# Designing a nanobody against an Actinospicaceae sterol-binding protein

Target, a sterol-binding protein from Actinospicaceae: MATKDECAAALERLAAKMGGLDDDRRTRNNVERTVSCTVPDLAVAFHGRLKDARLLDVVSYDDVSLLPQAQIRLTIPSDDLPALVDGRLNFVQAWTSGRIKVGASVGDLFRLRKVF

Starting nanobody, numbered sequentially: QVQLVESGGGSVQAGGSLRLSCAASGKITKRYVLGWFRQAPGKEREGVAALYVGNGNTYYADSVKGRFTVSLDNAKNTVYLQMNSLKPEDTALYYCAAFEKESDDPNNEVFTLYWGQGTQVTVSA

The two are predicted to dock like this:
Amino acid sequence: MATKDECAAALERLAAKMGGLDDDRRTRNNVERTVSCTVPDLAVAFHGRLKDARLLDVVSYDDVSLLPQAQIRLTIPSDDLPALVDGRLNFVQAWTSGRIKVGASVGDLFRLRKVF
Amino acid sequence: QVQLVESGGGSVQAGGSLRLSCAASGKITKRYVLGWFRQAPGKEREGVAALYVGNGNTYYADSVKGRFTVSLDNAKNTVYLQMNSLKPEDTALYYCAAFEKESDDPNNEVFTLYWGQGTQVTVSA
């Protein structure tokens, strides 16, 4: 079982990797979405924004009832979040097996090209 | 839990038609969104069509609107994709997908994903 700090560190690594993309790649990904990640076995969550292929404004919540609504909502066990970020867990396989849950509008699900 | 098995793929000349079937094990309830995705060689998998079981709403990619129709036969637990006026660019491996909602709240939909193994469609010029 990973800790809250390990999950937060994984999201920091993800944000750093995305922040290294060049400007051309960022302008191709100009759709803005709010995102959240709930970690049920730790009873914590994280909220942020995806804009220009960057993960921005990540905030942790120790009380998930205070979590702001997000357009894309991930539910993931504490061990799986670092694994997903580090490429040790395939997102589609984890979703299909029921290890993770994804909430989104039907339209956003239909447009999930790079996830599949 | 649901398992999905696609069938009905094959080879057809441009302008022809095919109907894909996706048989589901287990009961398809109003909590499901059933969809078809496709992946051409060297390309990302893309959404083609979806059907919201609870209200019958459908969604289609712009590239297939007016040519493809998604439908469900509840008695047979089978979702269909009728593909008319086929073009060479429709050549792909077609996957059936099911998105099972965790609640009836239309404003906060969370899904569990199930995939089939895919069926090949080849459209010759």
């Amino acid at each position: 079982m990973a800790t809250k700090d390990e999950c937060a560190a994984a999201l920091e690594r993800l944000a750093a990797k995305m922040g290294g993309l060049d400007d051309d790649r960022r302008t191709r990904n100009n759709v803005e979405r709010t995102v959240s990640c709930t970690v049920p076995d730790l009873a914590v969550a994280f909220h942020g924004r995806l804009k220009d292929a960057r993960l921005l404004d990540v905030v942790s919540y120790d009380d998930v009832s205070l979590l702001p609504q997000a357009q894309i909502r991930l539910t993931i066990p504490s061990d799986d979040l670092p694994a997903l970020v580090d490429g040790r867990l395939n997102f589609v396989q984890a979703w299909t097996s029921g290890r993770i849950k994804v909430g989104a509008s039907v339209g956003d699900l239909f447009r999930l090209r790079k996830v599949f | 839990q649901v398992q999905l098995v696609e069938s009905g793929g094959g080879s057809v000349q441009a302008g022809g038609s095919l109907r894909l079937s996706c048989a589901a094990s287990g009961k398809i309830t109003k909590r499901y969104v059933l969809g078809w995705f496709r992946q051409a060689p060297g390309k990302e998998r893309e959404g083609v069509a979806a059907l919201y079981v609870g209200n019958g709403n459908t969604y289609y990619a712009d590239s297939v609107k007016g040519r493809f129709t998604v439908s469900l036969d509840n008695a047979k637990n089978t979702v269909y994709l009728q593909m008319n006026s086929l073009k060479p660019e429709d050549t792909a491996l077609y996957y059936c997908a099911a998105f099972e909602k965790e609640s009836d709240d239309p404003n906060n939909e969370v899904f569990t994903l199930y995939w089939g193994q895919g069926t090949q469609v080849t459209v010759s010029a």

All structures and binding outcomes here are computed predictions, not laboratory measurements.

## Round 1: Y59I and F111L

Problem: What happens when aliphatic side chains replace aromatic rings in the binder's CDR2 and CDR3 loops?

Solution: Predicted binding is far stronger, and this design becomes the baseline. Position 59 moves its contact from target V106 to F110. Position 111 shifts from target L109 to V106, keeping its backbone hydrogen bonds with target W95 and V102. The smaller side chains may fit this hydrophobic patch better, but neither replacement can be credited alone.

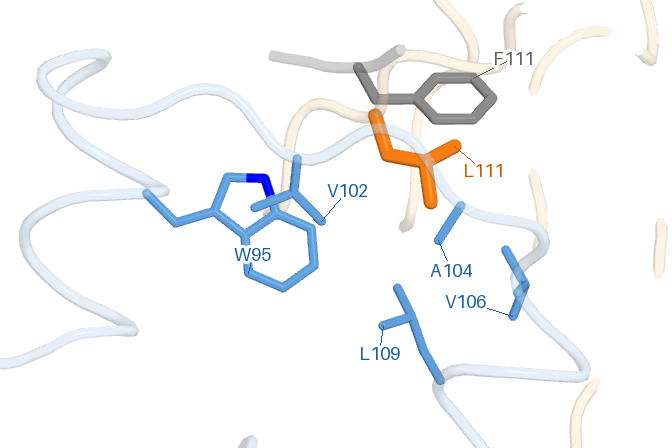
F111L beside target W95, V106 and L109, with the old side chain gray, the new one orange and target residues blue. The close-ups each come from a single predicted structure, whose polar contacts are dashed; some don't hold up in repeat predictions, and the text doesn't count them.

## Round 2: E109P and L111W

Problem: How does CDR3 fare with a rigid proline and a bulky tryptophan?

Solution: The variant is predicted to bind worse, so the baseline stays. W111 adds packing against target L109 and a hydrogen bond to the target A104 backbone. Binder position 109, however, trades its backbone bond with A104 for one with target R73, and binder Y52 loses its bond to the target G107 backbone. These losses may outweigh the additions.

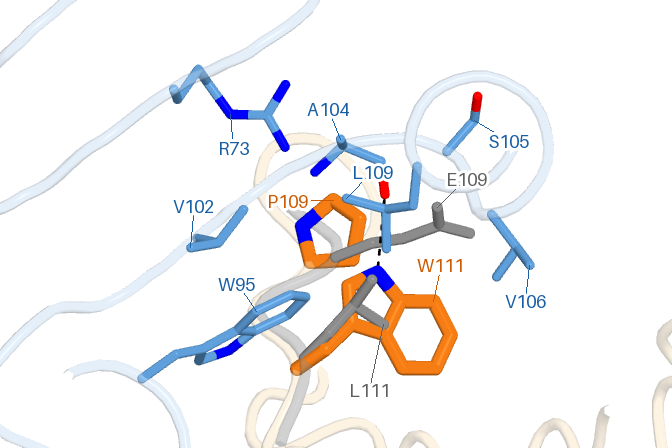
E109P and L111W near target R73, W95, A104 and L109.

## Round 3: N57K, I59Y and L111W

Problem: What if the tryptophan comes with a lysine and a restored tyrosine in CDR2?

Solution: This is a predicted loss, and nothing is kept. W111 makes the same contacts as in round 2, while position 57 has no lasting target contact before or after. Y59 leaves target F110 for V106, and binder Y52 again loses its bond to target G107. Either shift could contribute.

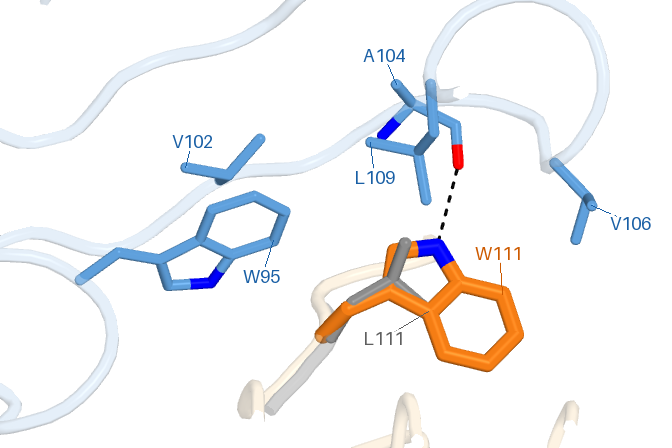
L111W among target W95, V102, A104 and L109.

## Round 4: F99L and L113M

Problem: Both CDR3 positions stay hydrophobic, so what does changing their shape do?

Solution: Predicted binding is much weaker, leaving the baseline in place. There, F99 lies against target W95, V106 and F116, and L113 against target W95 and T96. The variant cannot be placed reliably, so its contacts are unknown. Hydrophobicity alone appears insufficient at one or both positions.

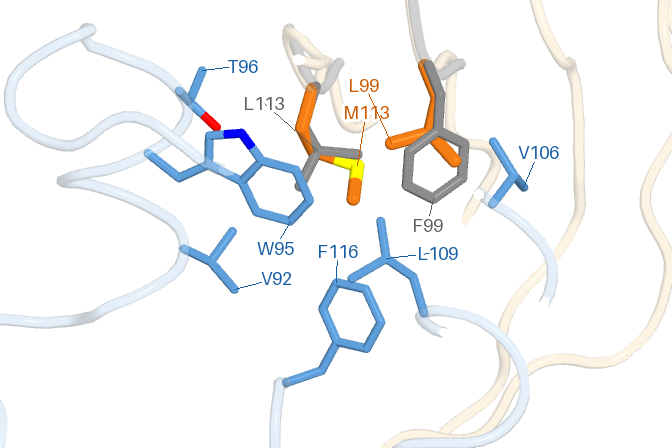
F99L and L113M with target W95, T96, V106 and F116.

## Round 5: V33W and L113M

Problem: How does that methionine perform alongside a tryptophan in CDR1?

Solution: The pair brings a large predicted loss and is dropped. W33 touches target V106 as valine does, while M113 keeps target W95 and exchanges T96 for V92. Binder Y52 loses its bond to target G107. Crowding by the larger W33 is possible, though the contacts do not explain so large a loss.

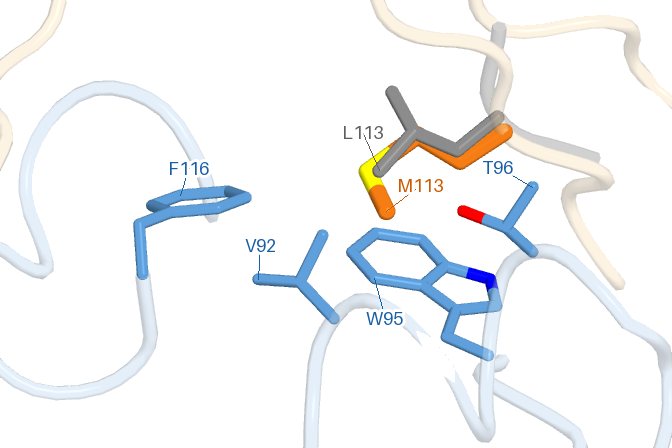
L113M beside target V92, W95 and T96.

## Round 6: Y52V, E109P and L111W

Problem: What happens when the replacements of round 2 are joined by a smaller residue at 52?

Solution: The design is predicted to bind better, and all three replacements enter the baseline. V52 gives up tyrosine's bond to target G107 and only grazes V106. The P109 backbone now bonds with both target R73 and A104, while W111 adds its bond to A104 and packing against target L109.

Only Y52V separates this design from that of round 2, so it makes the difference in this setting. Less bulk at 52 may let the altered CDR3 settle against the target.

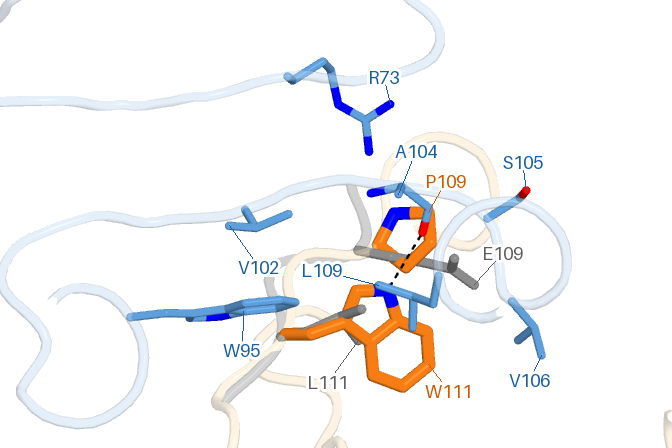
E109P and L111W with target R73, V102, A104 and L109.

## Round 7: F99V and W111M

Problem: What follows from exchanging these CDR3 aromatics for smaller hydrophobic residues?

Solution: A large predicted loss follows, and the baseline holds. The replacements remove the F99 ring, which meets target W95, L109 and F116, and the W111 ring, which both packs and donates a hydrogen bond. No dependable arrangement of the complex emerges, and the two effects cannot be separated.

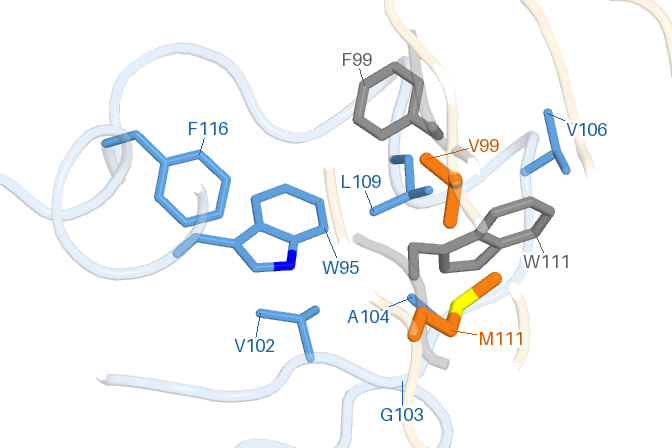
F99V and W111M near target W95, A104, L109 and F116.

## Round 8: W111F and L113K

Problem: How does the binder respond to a smaller ring at 111 and a positive charge at 113?

Solution: It is predicted to bind far worse, so neither replacement stays. Its position on the target is uncertain. Phenylalanine cannot supply tryptophan's side-chain bond to target A104, and lysine puts a charge where leucine rests on target W95 and T96. Both are plausible costs.

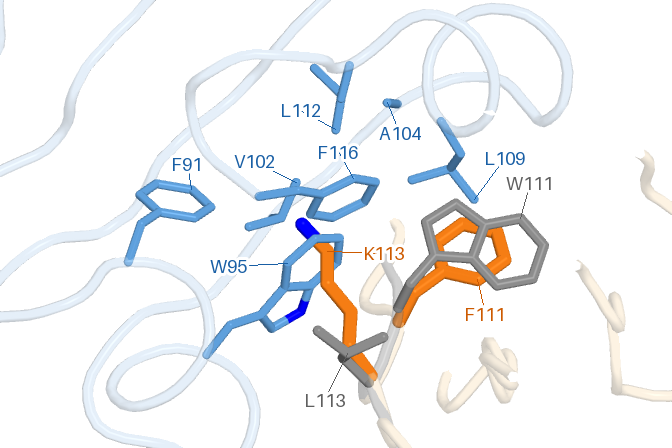
W111F and L113K, overlaid on the baseline's pose, near target W95, A104 and L109.

## Round 9: V52Y, N108W and W111M

Problem: What comes of adding rings at 52 and 108 while removing the one at 111?

Solution: Predicted binding is far weaker, and the variant is set aside. It has no trustworthy modelled placement. In the baseline, N108 leans on target R73 and W111 bonds to target A104. Methionine cannot reproduce that bond, and the added bulk elsewhere may also interfere.

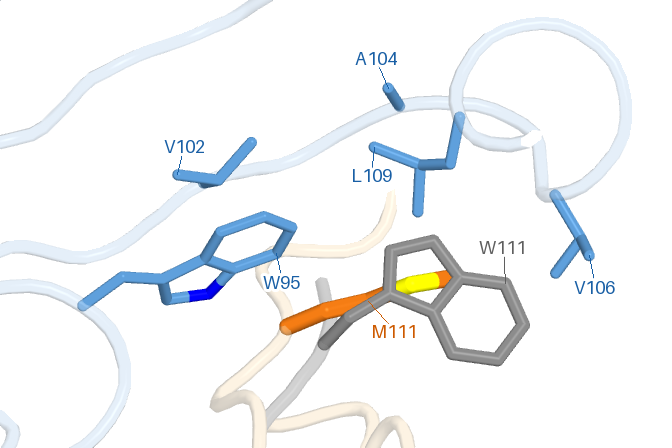
W111M among target W95, A104, V106 and L109.

## Round 10: V33I and F99H

Problem: What is the effect of a slightly larger residue at 33 and a more polar ring at 99?

Solution: The result is a large predicted loss, and the baseline is unchanged. I33 still meets target V106. H99 retains target W95 and L109 but no longer reaches F116. Histidine probably suits these hydrophobic neighbours poorly, although V33I may share the responsibility.

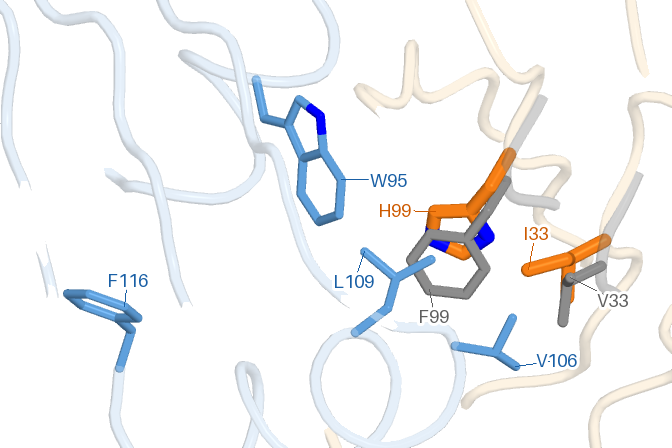
V33I and F99H beside target W95, V106, L109 and F116.

## Round 11: N108D, P109Y and W111I

Problem: How does CDR3 take an acid, a tyrosine and a branched side chain together?

Solution: This variant is predicted to bind much worse and is discarded. The baseline uses this stretch to hydrogen-bond with target R73, W95, V102 and A104, whereas the new complex is too uncertain to read. Losing proline's rigidity and tryptophan's broad ring may unsettle that pairing.

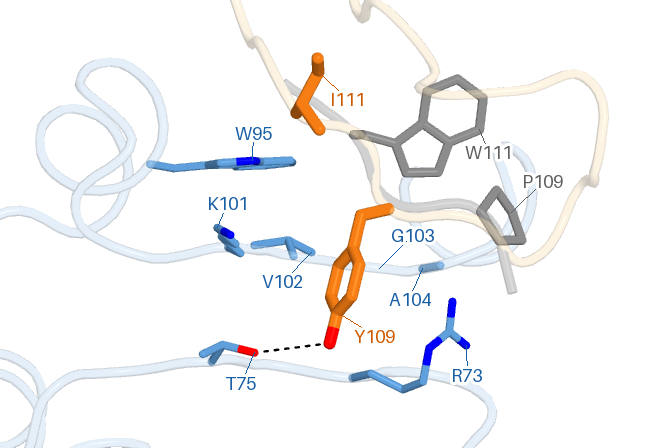
P109Y and W111I with target R73, W95, V102 and A104.

## Round 12: V52E and W111L

Problem: What happens when leucine returns to 111, now with glutamate at 52?

Solution: Predicted binding is much weaker, so the baseline remains. E52 loses valine's light touch on target V106. L111 preserves the backbone bonds with target W95 and V102, but lacks the bond to A104 and the packing on V106 and L109. Leucine is part of the predicted gain in round 1, so its value may depend on its neighbours.

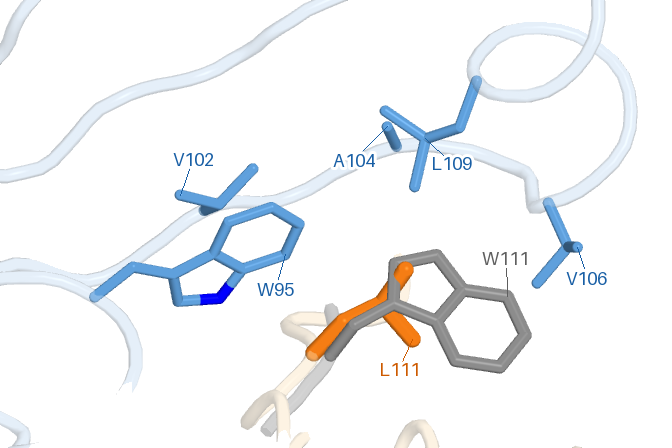
W111L near target W95, A104, V106 and L109.

## Round 13: F99I and P109T

Problem: What do beta-branched side chains do at binder positions 99 and 109?

Solution: Together they give a large predicted loss and are not retained. No reliable binding geometry is found. Isoleucine may cover target W95, L109 and F116 less well than phenylalanine, and threonine may loosen the backbone that bonds with target R73 and A104.

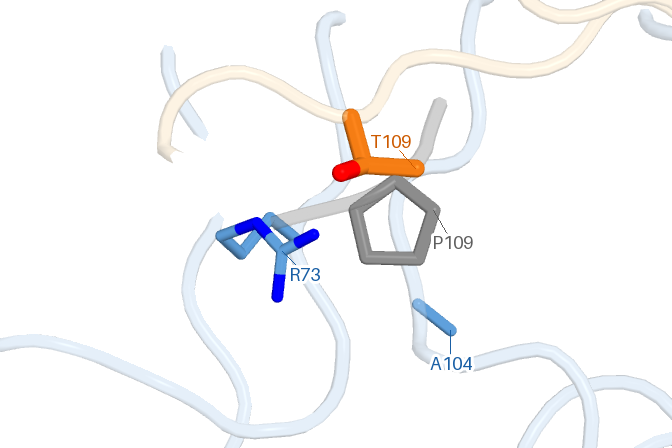
P109T beside target R73 and A104.

## Round 14: V52D, G54A and I59Y

Problem: How do an acid, an extra methyl group and a tyrosine affect CDR2?

Solution: Predicted binding is about the same, and the baseline is kept. D52 brushes target V106 just as valine does, and position 54 still has no stable target contact. Y59 holds on to target F110 and adds V106 and G107. Broader contact need not mean a predicted gain, though opposing effects could be cancelling here.

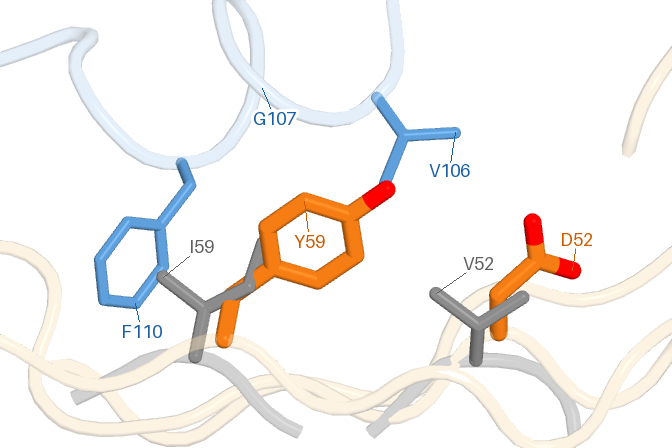
V52D and I59Y with target V106, G107 and F110.

## Round 15: S103G and N108P

Problem: What if CDR3 becomes more flexible at one point and more rigid at another?

Solution: The pair yields a predicted gain and joins the baseline. Binder position 103 makes no persistent target contact either way. P108 keeps asparagine's packing on target R73 and extends it to target G103 and A104. Binder D105 gains a salt bridge with R73, and the backbone bond to that arginine passes from binder P109 to N107. Either replacement, or both, may help shape the loop around R73.

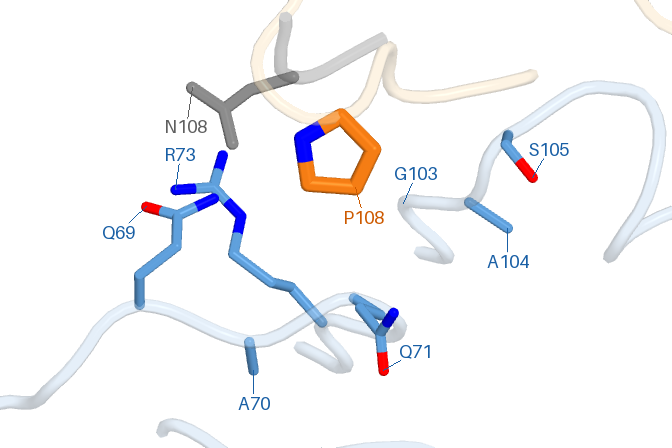
N108P near target Q69, R73, G103 and A104.

## Round 16: A50W and V52F

Problem: What happens when small CDR2 residues become aromatic?

Solution: The design is predicted to bind worse, so both replacements are dropped. W50 reaches target V106 and L109 in addition to alanine's partner, F110, and F52 packs more fully on V106. The added contacts do not explain the loss, though the large rings may crowd each other or nearby loops.

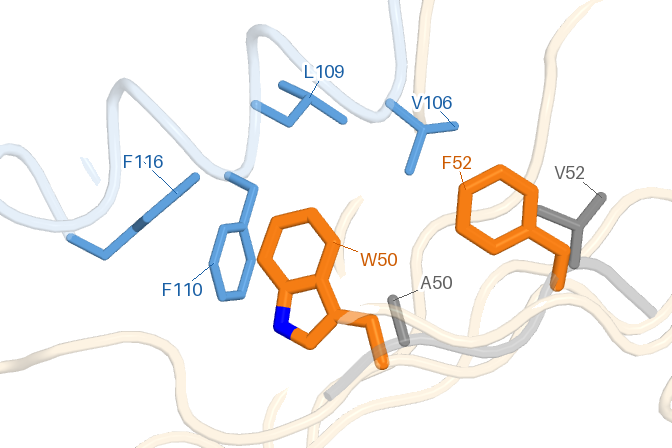
A50W and V52F beside target V106, L109 and F110.

## Round 17: V52K, I59Y and P108N

Problem: How does lysine at 52 combine with the starting residues at 59 and 108?

Solution: Predicted binding is far weaker, and the baseline stands. K52, like valine, only skims target V106, while Y59 moves from target F110 to V106. N108 bonds to target Q69 but loses proline's packing on target G103 and A104. Target R73 regains its bond with binder P109 while losing its links to D105 and N107. Undoing that arrangement probably contributes, although the CDR2 replacements may too.

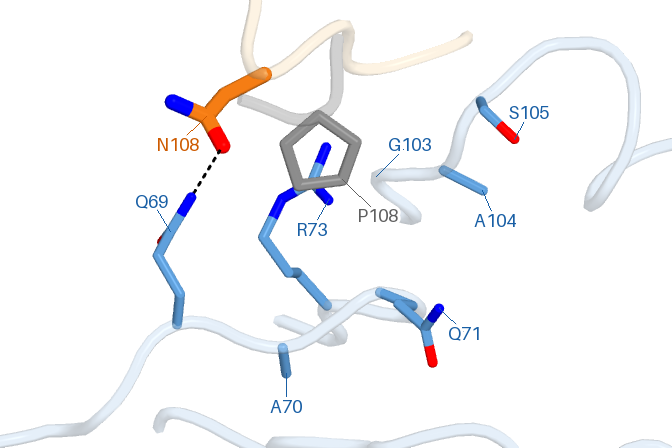
P108N with target Q69, R73, G103 and A104.

## The resulting design

The best design comes from round 15 and is predicted to bind far better than the starting nanobody, with a confidently modelled interface. It carries Y52V, Y59I, S103G, N108P, E109P and F111W.

Final sequence: QVQLVESGGGSVQAGGSLRLSCAASGKITKRYVLGWFRQAPGKEREGVAALVVGNGNTIYADSVKGRFTVSLDNAKNTVYLQMNSLKPEDTALYYCAAFEKEGDDPNPPVWTLYWGQGTQVTVSA

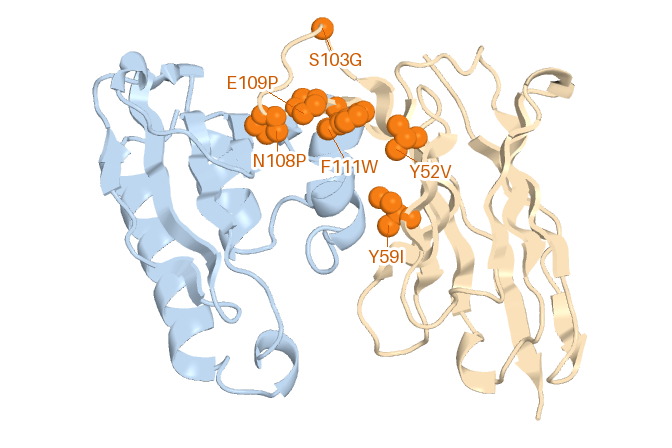
The whole final complex, with the target pale blue, the binder pale orange and side chains that differ from the start as orange spheres.

## What this target wants from a binder

The predictions favor well-fitted hydrophobic side chains over the target's helical residues. Binder F99 covers target W95 and L109, binder L113 meets target W95 and T96, and framework W115 rests on target V92. Binder F37, A50 and I59 gather around target F110, while binder V33 touches target V106.

They also favor a CDR3 that pairs its backbone with target V102 and A104. Tryptophan at 111 offers both packing and a side-chain hydrogen bond, and is favored together with P109 once binder Y52 shrinks to valine. Glycine at binder 103 and proline at 108 are favored as a pair, with acidic D105 facing target R73.

The predictions argue against adding aromatic bulk at binder 33, 50 and 52, replacing F99 or L113, and shrinking W111 once its neighbours suit it. Each of these warnings comes from replacements made in combination, so it is firmer for the combinations tried than for any single residue.